Minibinder variants against Sulfurihydrogenibium RuvA

The target was the Holliday junction branch migration complex subunit RuvA from Sulfurihydrogenibium.

Target sequence: MLEFIKGKIVKVDKNKIIVEKDGFGIKINVPDSEKFSDEDTVYTILKVKEEEIRVIGFKTQEEKELFNKLTQIHGVGEKHALAILGHFSIDEFIDILDQSDVDSLTKVQGIGKKTAQRIIVELKGKVDFSENSLIQDFVKTLTNLGFDKEQSYKVVRKLLKEDNNVENILKKAISTLSSHT

Starting binder, the first template: SENAVMERELIAYRASLRAKIASLEEQLRAGGLGEEEEFMARAYISFYTAMLERTEKQLKYVRRRLRQEAAAAQ

The two are predicted to dock like this:
């Protein structure tokens, strides 16, 4: 199963990219092609129909997880979920849920008041990014120090299972990541 | 209101983050740290600064909601 792909990004249009890796070019549907750098990691969902394989891609693992939660809601399809992810950052979306901000959600094309209310009811309190926000803070710090983003994410996730002291975690992460270079 | 409670909690958390940064900055200014200790102190400051930036964004959003509440009450 294709979980992610790292390679050269060719932007086709607003909602489509091609990722080139080792002579393979994969066309991927995305919320917003402008989110990707010239070389990037794309988190993927593979959709298979009888004669068609589609790849949906996301800039972050959190966006991929949110897409899956959104599409499980009655009346929220793939197009709605992609439109939401293209319109809001993850942090903005969490704030919308926490504040029950129906009006902001209805600004997304195809989302009416009833659908917006259902999204809030179904996801409020169930989309917990407090740990993910902490992980993002660690990863930002480590990437600012020059460490690889994907390796930093993996190391921090593992360390958070073992310790909850943020300074100890950062020290151990730097030690681990430095030994890889 | 719920937004007023959230604002107060975010202000307190922001103050705690600023205090942690200030303490680390004083340690760097006072000297007496080895090279590894200075590196780690700067890394901690960077981490707490990232948390502070997120807290500031949350505070900005909550304050917008409070202004909307005040406008609706008039």
């Amino acid at each position: 199963m294709l979980e992610f792909i790292k390679g050269k990004i060719v932007k086709v249009d607003k909602n489509k990219i091609i990722v080139e890796k080792d002579g393979f070019g994969i066309k991927i549907n995305v919320p917003d092609s402008e989110k990707f750098s010239d070389e990037d990691t794309v988190y993927t969902i593979l959709k298979v129909k009888e004669e068609e394989i589609r790849v949906i891609g996301f800039k972050t693992q959190e966006e991929k997880e949110l897409f899956n939660k959104l599409t499980q809601i009655h009346g929220v399809g793939e197009k709605h979920a992609l439109a939401i992810l293209g319109h809001f950052s993850i942090d903005e979306f969490i704030d919308i849920l926490d504040q029950s901000d129906v009006d902001s959600l209805t600004k997304v094309q195809g989302i009416g008041k009833k659908t917006a209310q259902r999204i809030i009811v179904e996801l409020k309190g169930k989309v917990d990014f407090s740990e993910n926000s902490l992980i993002q803070d660690f990863v930002k710090t480590l990437t600012n120090l020059g460490f690889d983003k994907e390796q930093s994410y993996k190391v921090v996730r593992k360390l958070l299972k073992e310790d909850n002291n943020v300074e100890n975690i950062l020290k151990k992460a730097i030690s681990t990541l430095s030994s890889h270079t | 209101s719920e937004n007023a409670v959230m604002e107060r909690e975010l202000i307190a958390y922001r103050a705690s983050l600023r205090a942690k940064i200030a303490s680390l900055e004083e340690q760097l200014r006072a000297g007496g740290l080895g090279e590894e200790e200075e590196f780690m102190a700067r890394a901690y400051i960077s981490f707490y600064t990232a948390m502070l930036e997120r807290t500031e964004k949350q505070l900005k959003y909550v304050r917008r909601r409070l202004r909307q509440e005040a406008a609706a009450a008039q």

Every structure and binding effect described here was a computational prediction, not a measurement.

Round 1. Mutant: S46M; predicted classification: affinity-enhancing. Ser46, on the binder's second helix, had only grazed the target's Thr141 and Asn144, whereas methionine packed against Leu145. The longer, nonpolar side chain probably helped by covering a hydrophobic surface beyond serine's reach. A backbone hydrogen bond from binder Phe47 to Thr141 was lost along the way. This variant became the template.

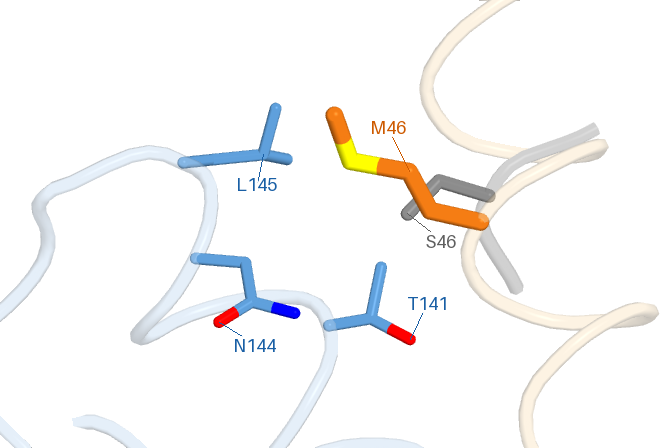
S46M, with the old side chain in gray, the new one in orange, and target residues Thr141, Asn144 and Leu145 in blue. Throughout, dashed lines are the polar contacts of just the one model drawn; a bond that most other predictions lack is treated as absent in the text.

Round 2. With F47M, the predicted affinity of the binder for the target rose. Phe47, on the second helix, had rested against the target's Leu134, Asp137, Phe138, Thr141, Val166 and Leu170. Methionine gave up Leu134 but kept the rest, and binder Met51 gained contact with Val166. A flexible chain may have fitted this largely hydrophobic pocket more easily than a rigid ring. The mutation was carried forward.

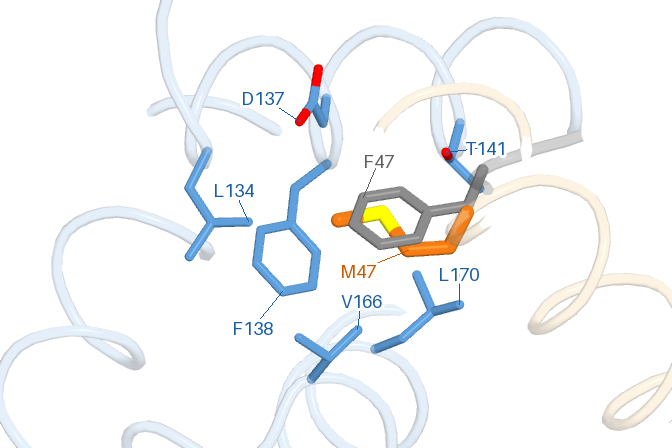
F47M among target residues Leu134, Asp137, Phe138, Thr141, Val166 and Leu170.

Round 3. Introduced into the template, L24Y/M47L produced a gain in predicted binding. Leu24, on the binder's first helix, had made no steady target contact; tyrosine lay against the target's Glu167 and hydrogen-bonded to it. Binder Leu47 kept Asp137, Phe138, Val166 and Leu170 but lost Thr141, while the pose shifted and binder Met51 left Val166. The new hydrogen bond, leucine's fit or both could have been responsible. Both mutations entered the template.

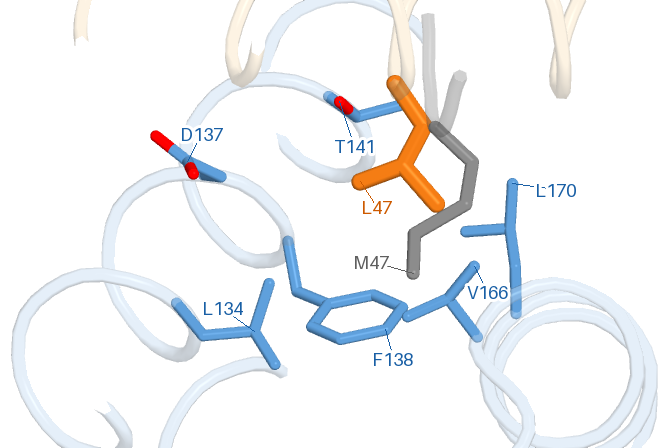
M47L with target residues Leu134, Asp137, Phe138, Thr141, Val166 and Leu170.

Round 4. Mutant: R54A; predicted classification: affinity-reducing. Arg54, on the binder's second helix, had packed against the target's Ser133 and Asp137 and formed a salt bridge with the latter. Alanine scarcely reached either, and the binder shifted. Depriving the aspartate of a polar partner was a likely cause of the loss. The template kept Arg54.

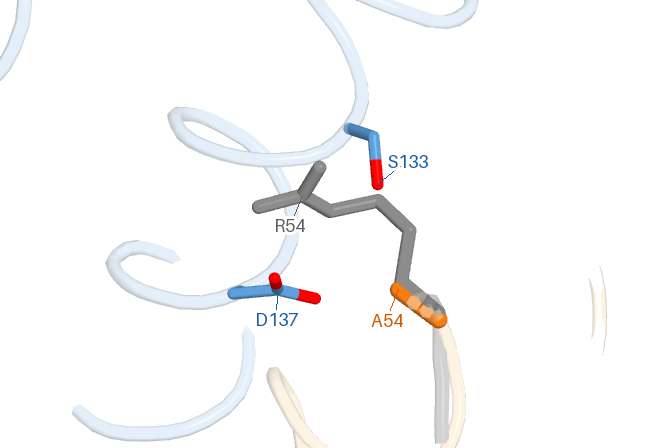
R54A beside target Ser133 and Asp137, with the old binder laid onto the new pose.

Round 5. With R54S, the computed affinity stayed about where it was. The salt bridge was again removed, but serine formed a hydrogen bond to the target's Asp137. Set beside the alanine result, this suggested that position 54 needed a polar interaction with that carboxylate, and that a hydroxyl could stand in for a positive charge. The mutation was not adopted.

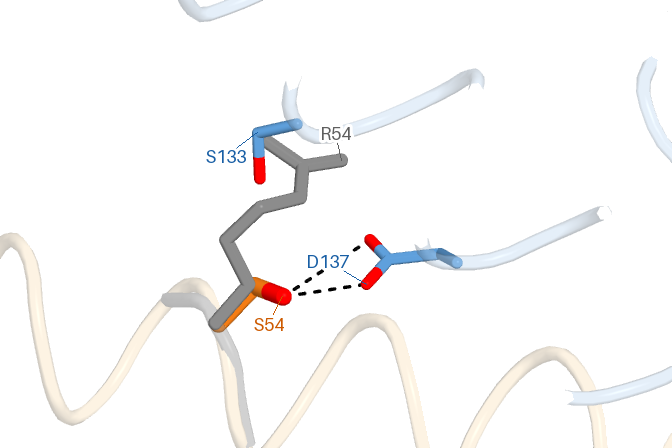
R54S near target Ser133 and Asp137, with the old binder superimposed on the new pose.

Round 6. Placed in the template, A50Y produced essentially no net change in modelled binding. Ala50, on the second helix, had touched the target's Asp137; tyrosine also reached Lys140 and Thr141 and hydrogen-bonded to Asn144. However, the pose shifted, binder Met46 traded Leu145 for Thr141, and binder Glu53 lost its salt bridge to Lys140. The gains and losses plausibly cancelled, and Ala50 stayed.

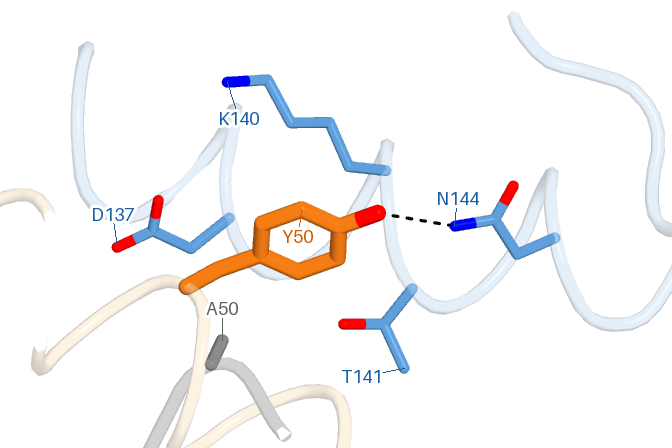
A50Y with target residues Asp137, Lys140, Thr141 and Asn144.

Round 7. Mutant: M46Q/Y61R; predicted classification: affinity-reducing. Binder Met46 had packed against the target's Asn144 and Leu145, which the more polar glutamine only brushed. Farther along the second helix, Tyr61 had no steady contact in this template; arginine formed salt bridges with target Asp91 and Asp95 and leaned on Ile94. The pose moved, and binder Arg65 paired with Asp98. Lost nonpolar packing may have outweighed the new charge pairs, though neither mutation was tested alone. Both were dropped.

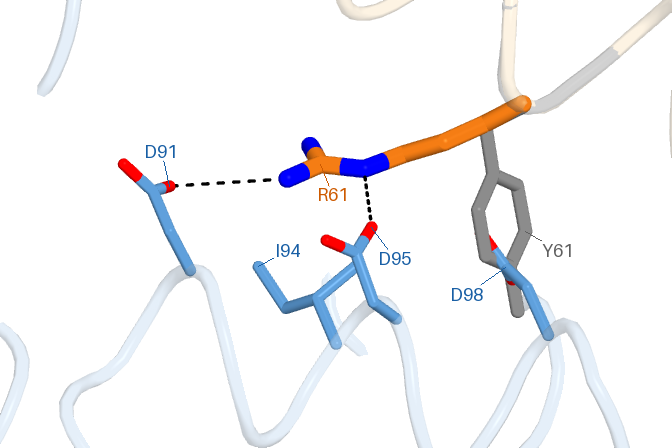
Y61R with target Asp91, Ile94, Asp95 and Asp98, the old binder laid onto the new pose.

Round 8. With Y24H/R65N, the expected affinity remained about the same. Histidine at binder position 24 preserved the hydrogen bond to the target's Glu167 but not tyrosine's packing, and the pose shifted. Position 65, late in the second helix, made no lasting contact as either arginine or asparagine. A smaller hydrogen-bonding ring therefore seemed adequate at 24, at least in this pairing. The template was unchanged.

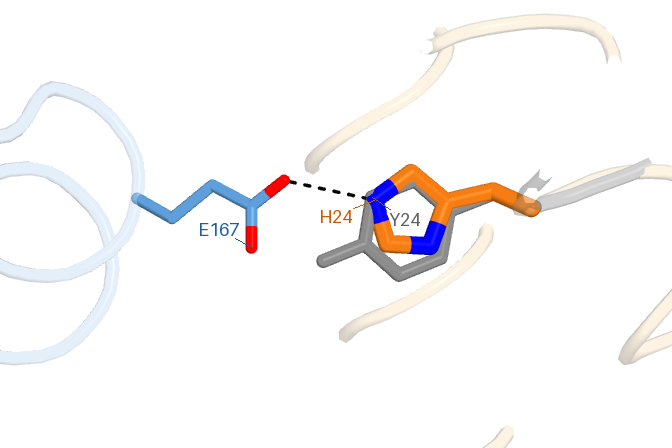
Y24H beside target Glu167, with the old binder overlaid on the new pose.

Round 9. Introduced into the template, K20S produced no appreciable change in predicted binding. Lys20, on the binder's first helix, had only skimmed the target's Glu167, and serine made no steady contact in the shifted pose. Despite their opposite charges, the lysine and glutamate apparently contributed little as a pair. Lys20 was retained.

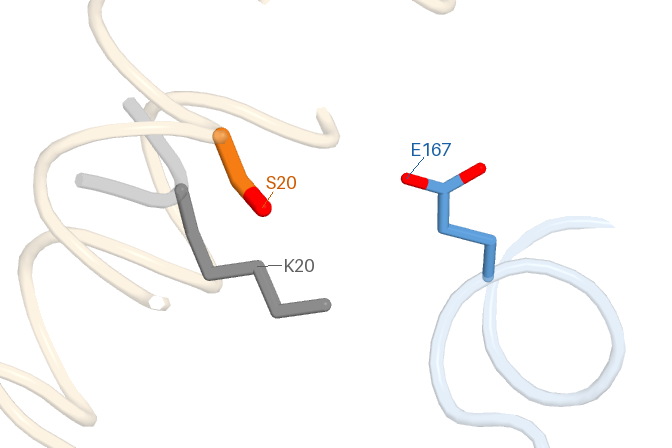
K20S with target residue Glu167.

Round 10. Mutant: A50I; predicted classification: affinity-neutral. Isoleucine kept alanine's contact with target Asp137 and added Lys140 and Thr141. As the pose adjusted, binder Met46 and Leu47 also reached Thr141, but binder Met51 left Leu134 and the salt bridge from Glu53 to target Lys140 broke. As with tyrosine, extra bulk here appeared to exchange one set of contacts for another. The template kept alanine.

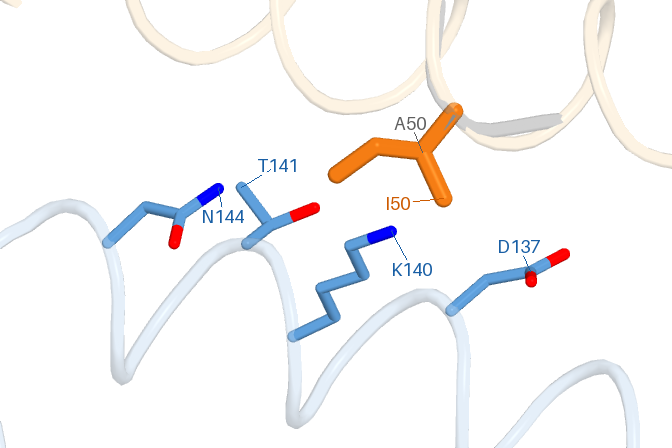
A50I with target Asp137, Lys140, Thr141 and Asn144, the old binder laid onto the new pose.

Round 11. With A43W/M46L, the predicted affinity fell sharply. Ala43, on the binder's second helix, had sat in light contact with the target's Thr141, Leu145, Leu170 and Ile174. Tryptophan packed against Leu145, but binder Phe39 lost both Leu145 and Ile174. Leu46 merely grazed Thr141, giving up methionine's hold on Asn144 and Leu145. The large indole may have crowded its neighbours off this hydrophobic patch, although its effect could not be separated from the leucine's. Neither mutation was kept.

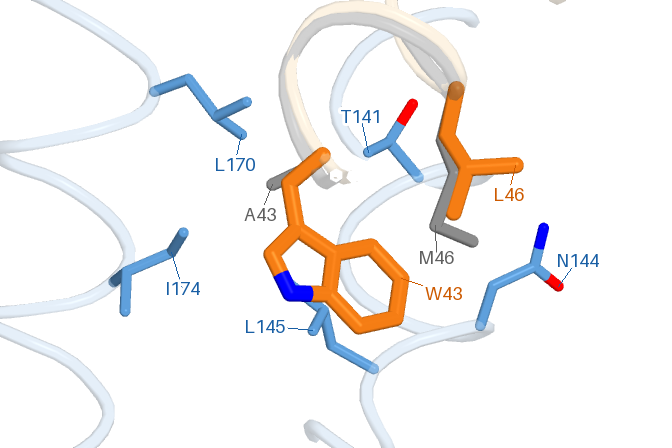
A43W/M46L among target residues Thr141, Asn144, Leu145, Leu170 and Ile174.

Round 12. Applied to the template, Y44L/Y61R produced a loss in computed binding. At position 44 of the second helix, leucine touched the target's Glu167 and Leu170, as tyrosine had. Arg61, replacing an unengaged tyrosine, formed salt bridges with target Asp91 and Asp95, and binder Lys57, Arg64 and Arg65 paired with Asp91, Asp95 and Asp98, respectively. These contacts did not explain the loss, which could have come from either mutation. The template stood.

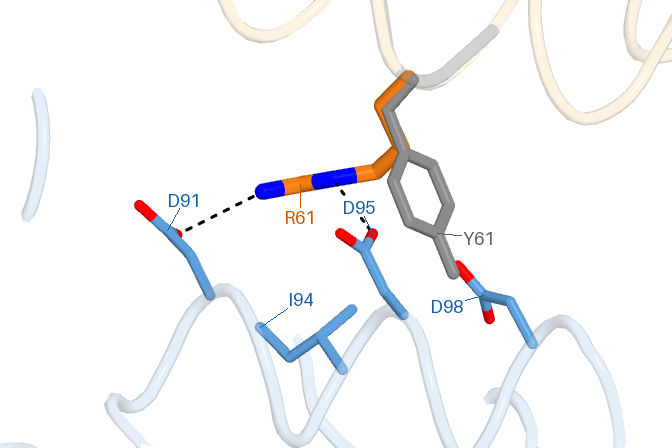
Y61R near target Asp91, Ile94, Asp95 and Asp98, with the old binder superimposed on the new pose.

Round 13. Mutant: E69D; predicted classification: affinity-neutral. Glu69, near the binder's C-terminus, had no stable partner on the target. Aspartate came near the like-charged target Asp103, while binder Tyr61 picked up contacts with Gln99 and Asp101. These peripheral changes were presumably small or offsetting, and the mutation was set aside.

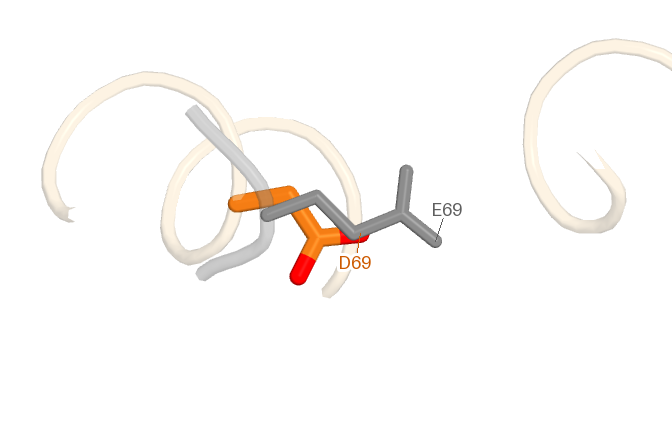
E69D, with the old binder laid onto the new pose and no target residue close enough to draw.

Round 14. With Y44G, the modelled affinity fell. Binder Tyr44 had lain against the target's Glu167 and Leu170, whereas glycine hardly touched Leu170. The pose changed and binder Tyr24 lost its packing against Glu167, although Met40 gained target Leu170 and Leu47 gained Thr141. Removing the ring probably left a gap, and glycine may also have loosened the helix. Tyr44 was retained.

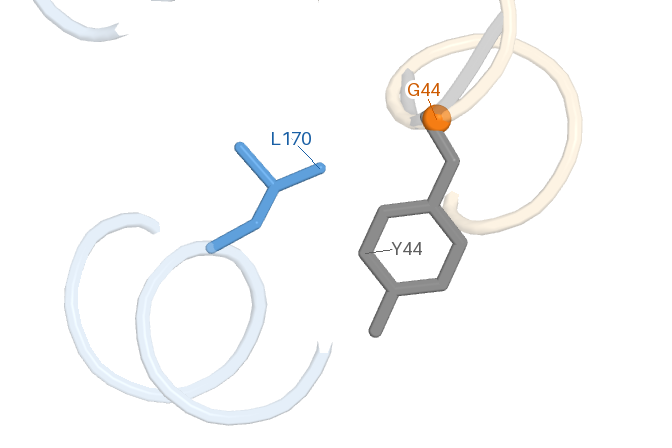
Y44G beside target Leu170, with the old binder overlaid on the new pose.

Round 15. Introduced into the template, Y61N left predicted binding about the same. Neither residue made steady contact with the target. Binder Tyr61 had touched the target's Asp95, Gln99 and Asp101 in the starting design, but its ring seemed dispensable in this template. The mutation was not carried forward.

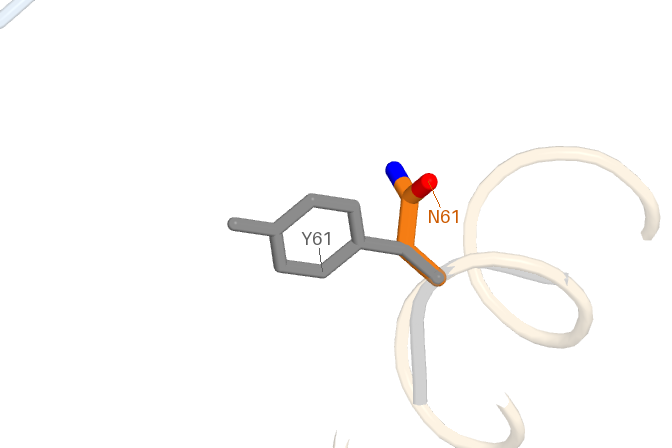
Y61N, with the old binder laid onto the new pose and no target residue near enough to show.

The best design was the round 3 variant, carrying L24Y/S46M/M47L. Its predicted binding was far better than that of the start, and its interface was modelled with confidence.

Final sequence: SENAVMERELIAYRASLRAKIASYEEQLRAGGLGEEEEFMARAYIMLYTAMLERTEKQLKYVRRRLRQEAAAAQ

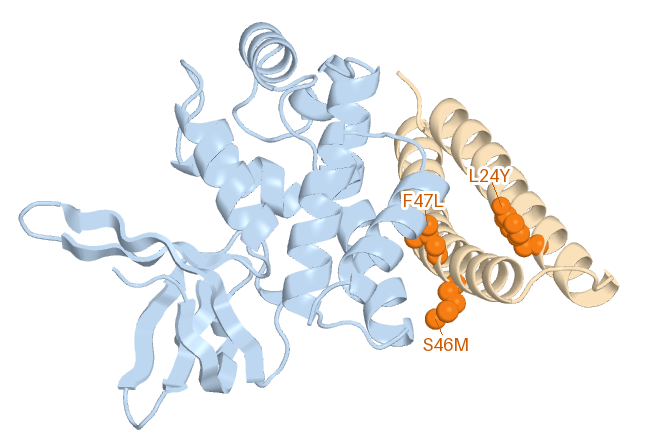
The final complex, with the target in pale blue, the binder in pale orange and the side chains changed by L24Y/S46M/M47L as orange spheres.

The predictions favored a binder whose second helix covered the target's hydrophobic surface around Phe138, Leu145, Val166, Leu170 and Ile174. At binder position 46, they favored methionine reaching Leu145. At 47, methionine did better than phenylalanine, and leucine served well alongside Tyr24. Tyrosine was the best-supported choice at 44. Binder Phe39, Met40, Tyr48 and Met51 supplied further packing, and Glu53 paired with target Lys140, though none of these was varied. Two target carboxylates appeared to want polar partners: Asp137 from arginine or serine at binder position 54, and Glu167 from Tyr48 together with tyrosine or histidine at 24.

The predictions argued against glycine at binder position 44, alanine at 54 and, most strongly, tryptophan at 43 combined with leucine at 46. Enlarging Ala50 brought no net benefit. Both variants that reached the target's Asp91 and Asp95 through Arg61 also altered a packing residue and fared worse, so the predictions favored keeping Tyr44 and Met46 over trading them for peripheral salt bridges.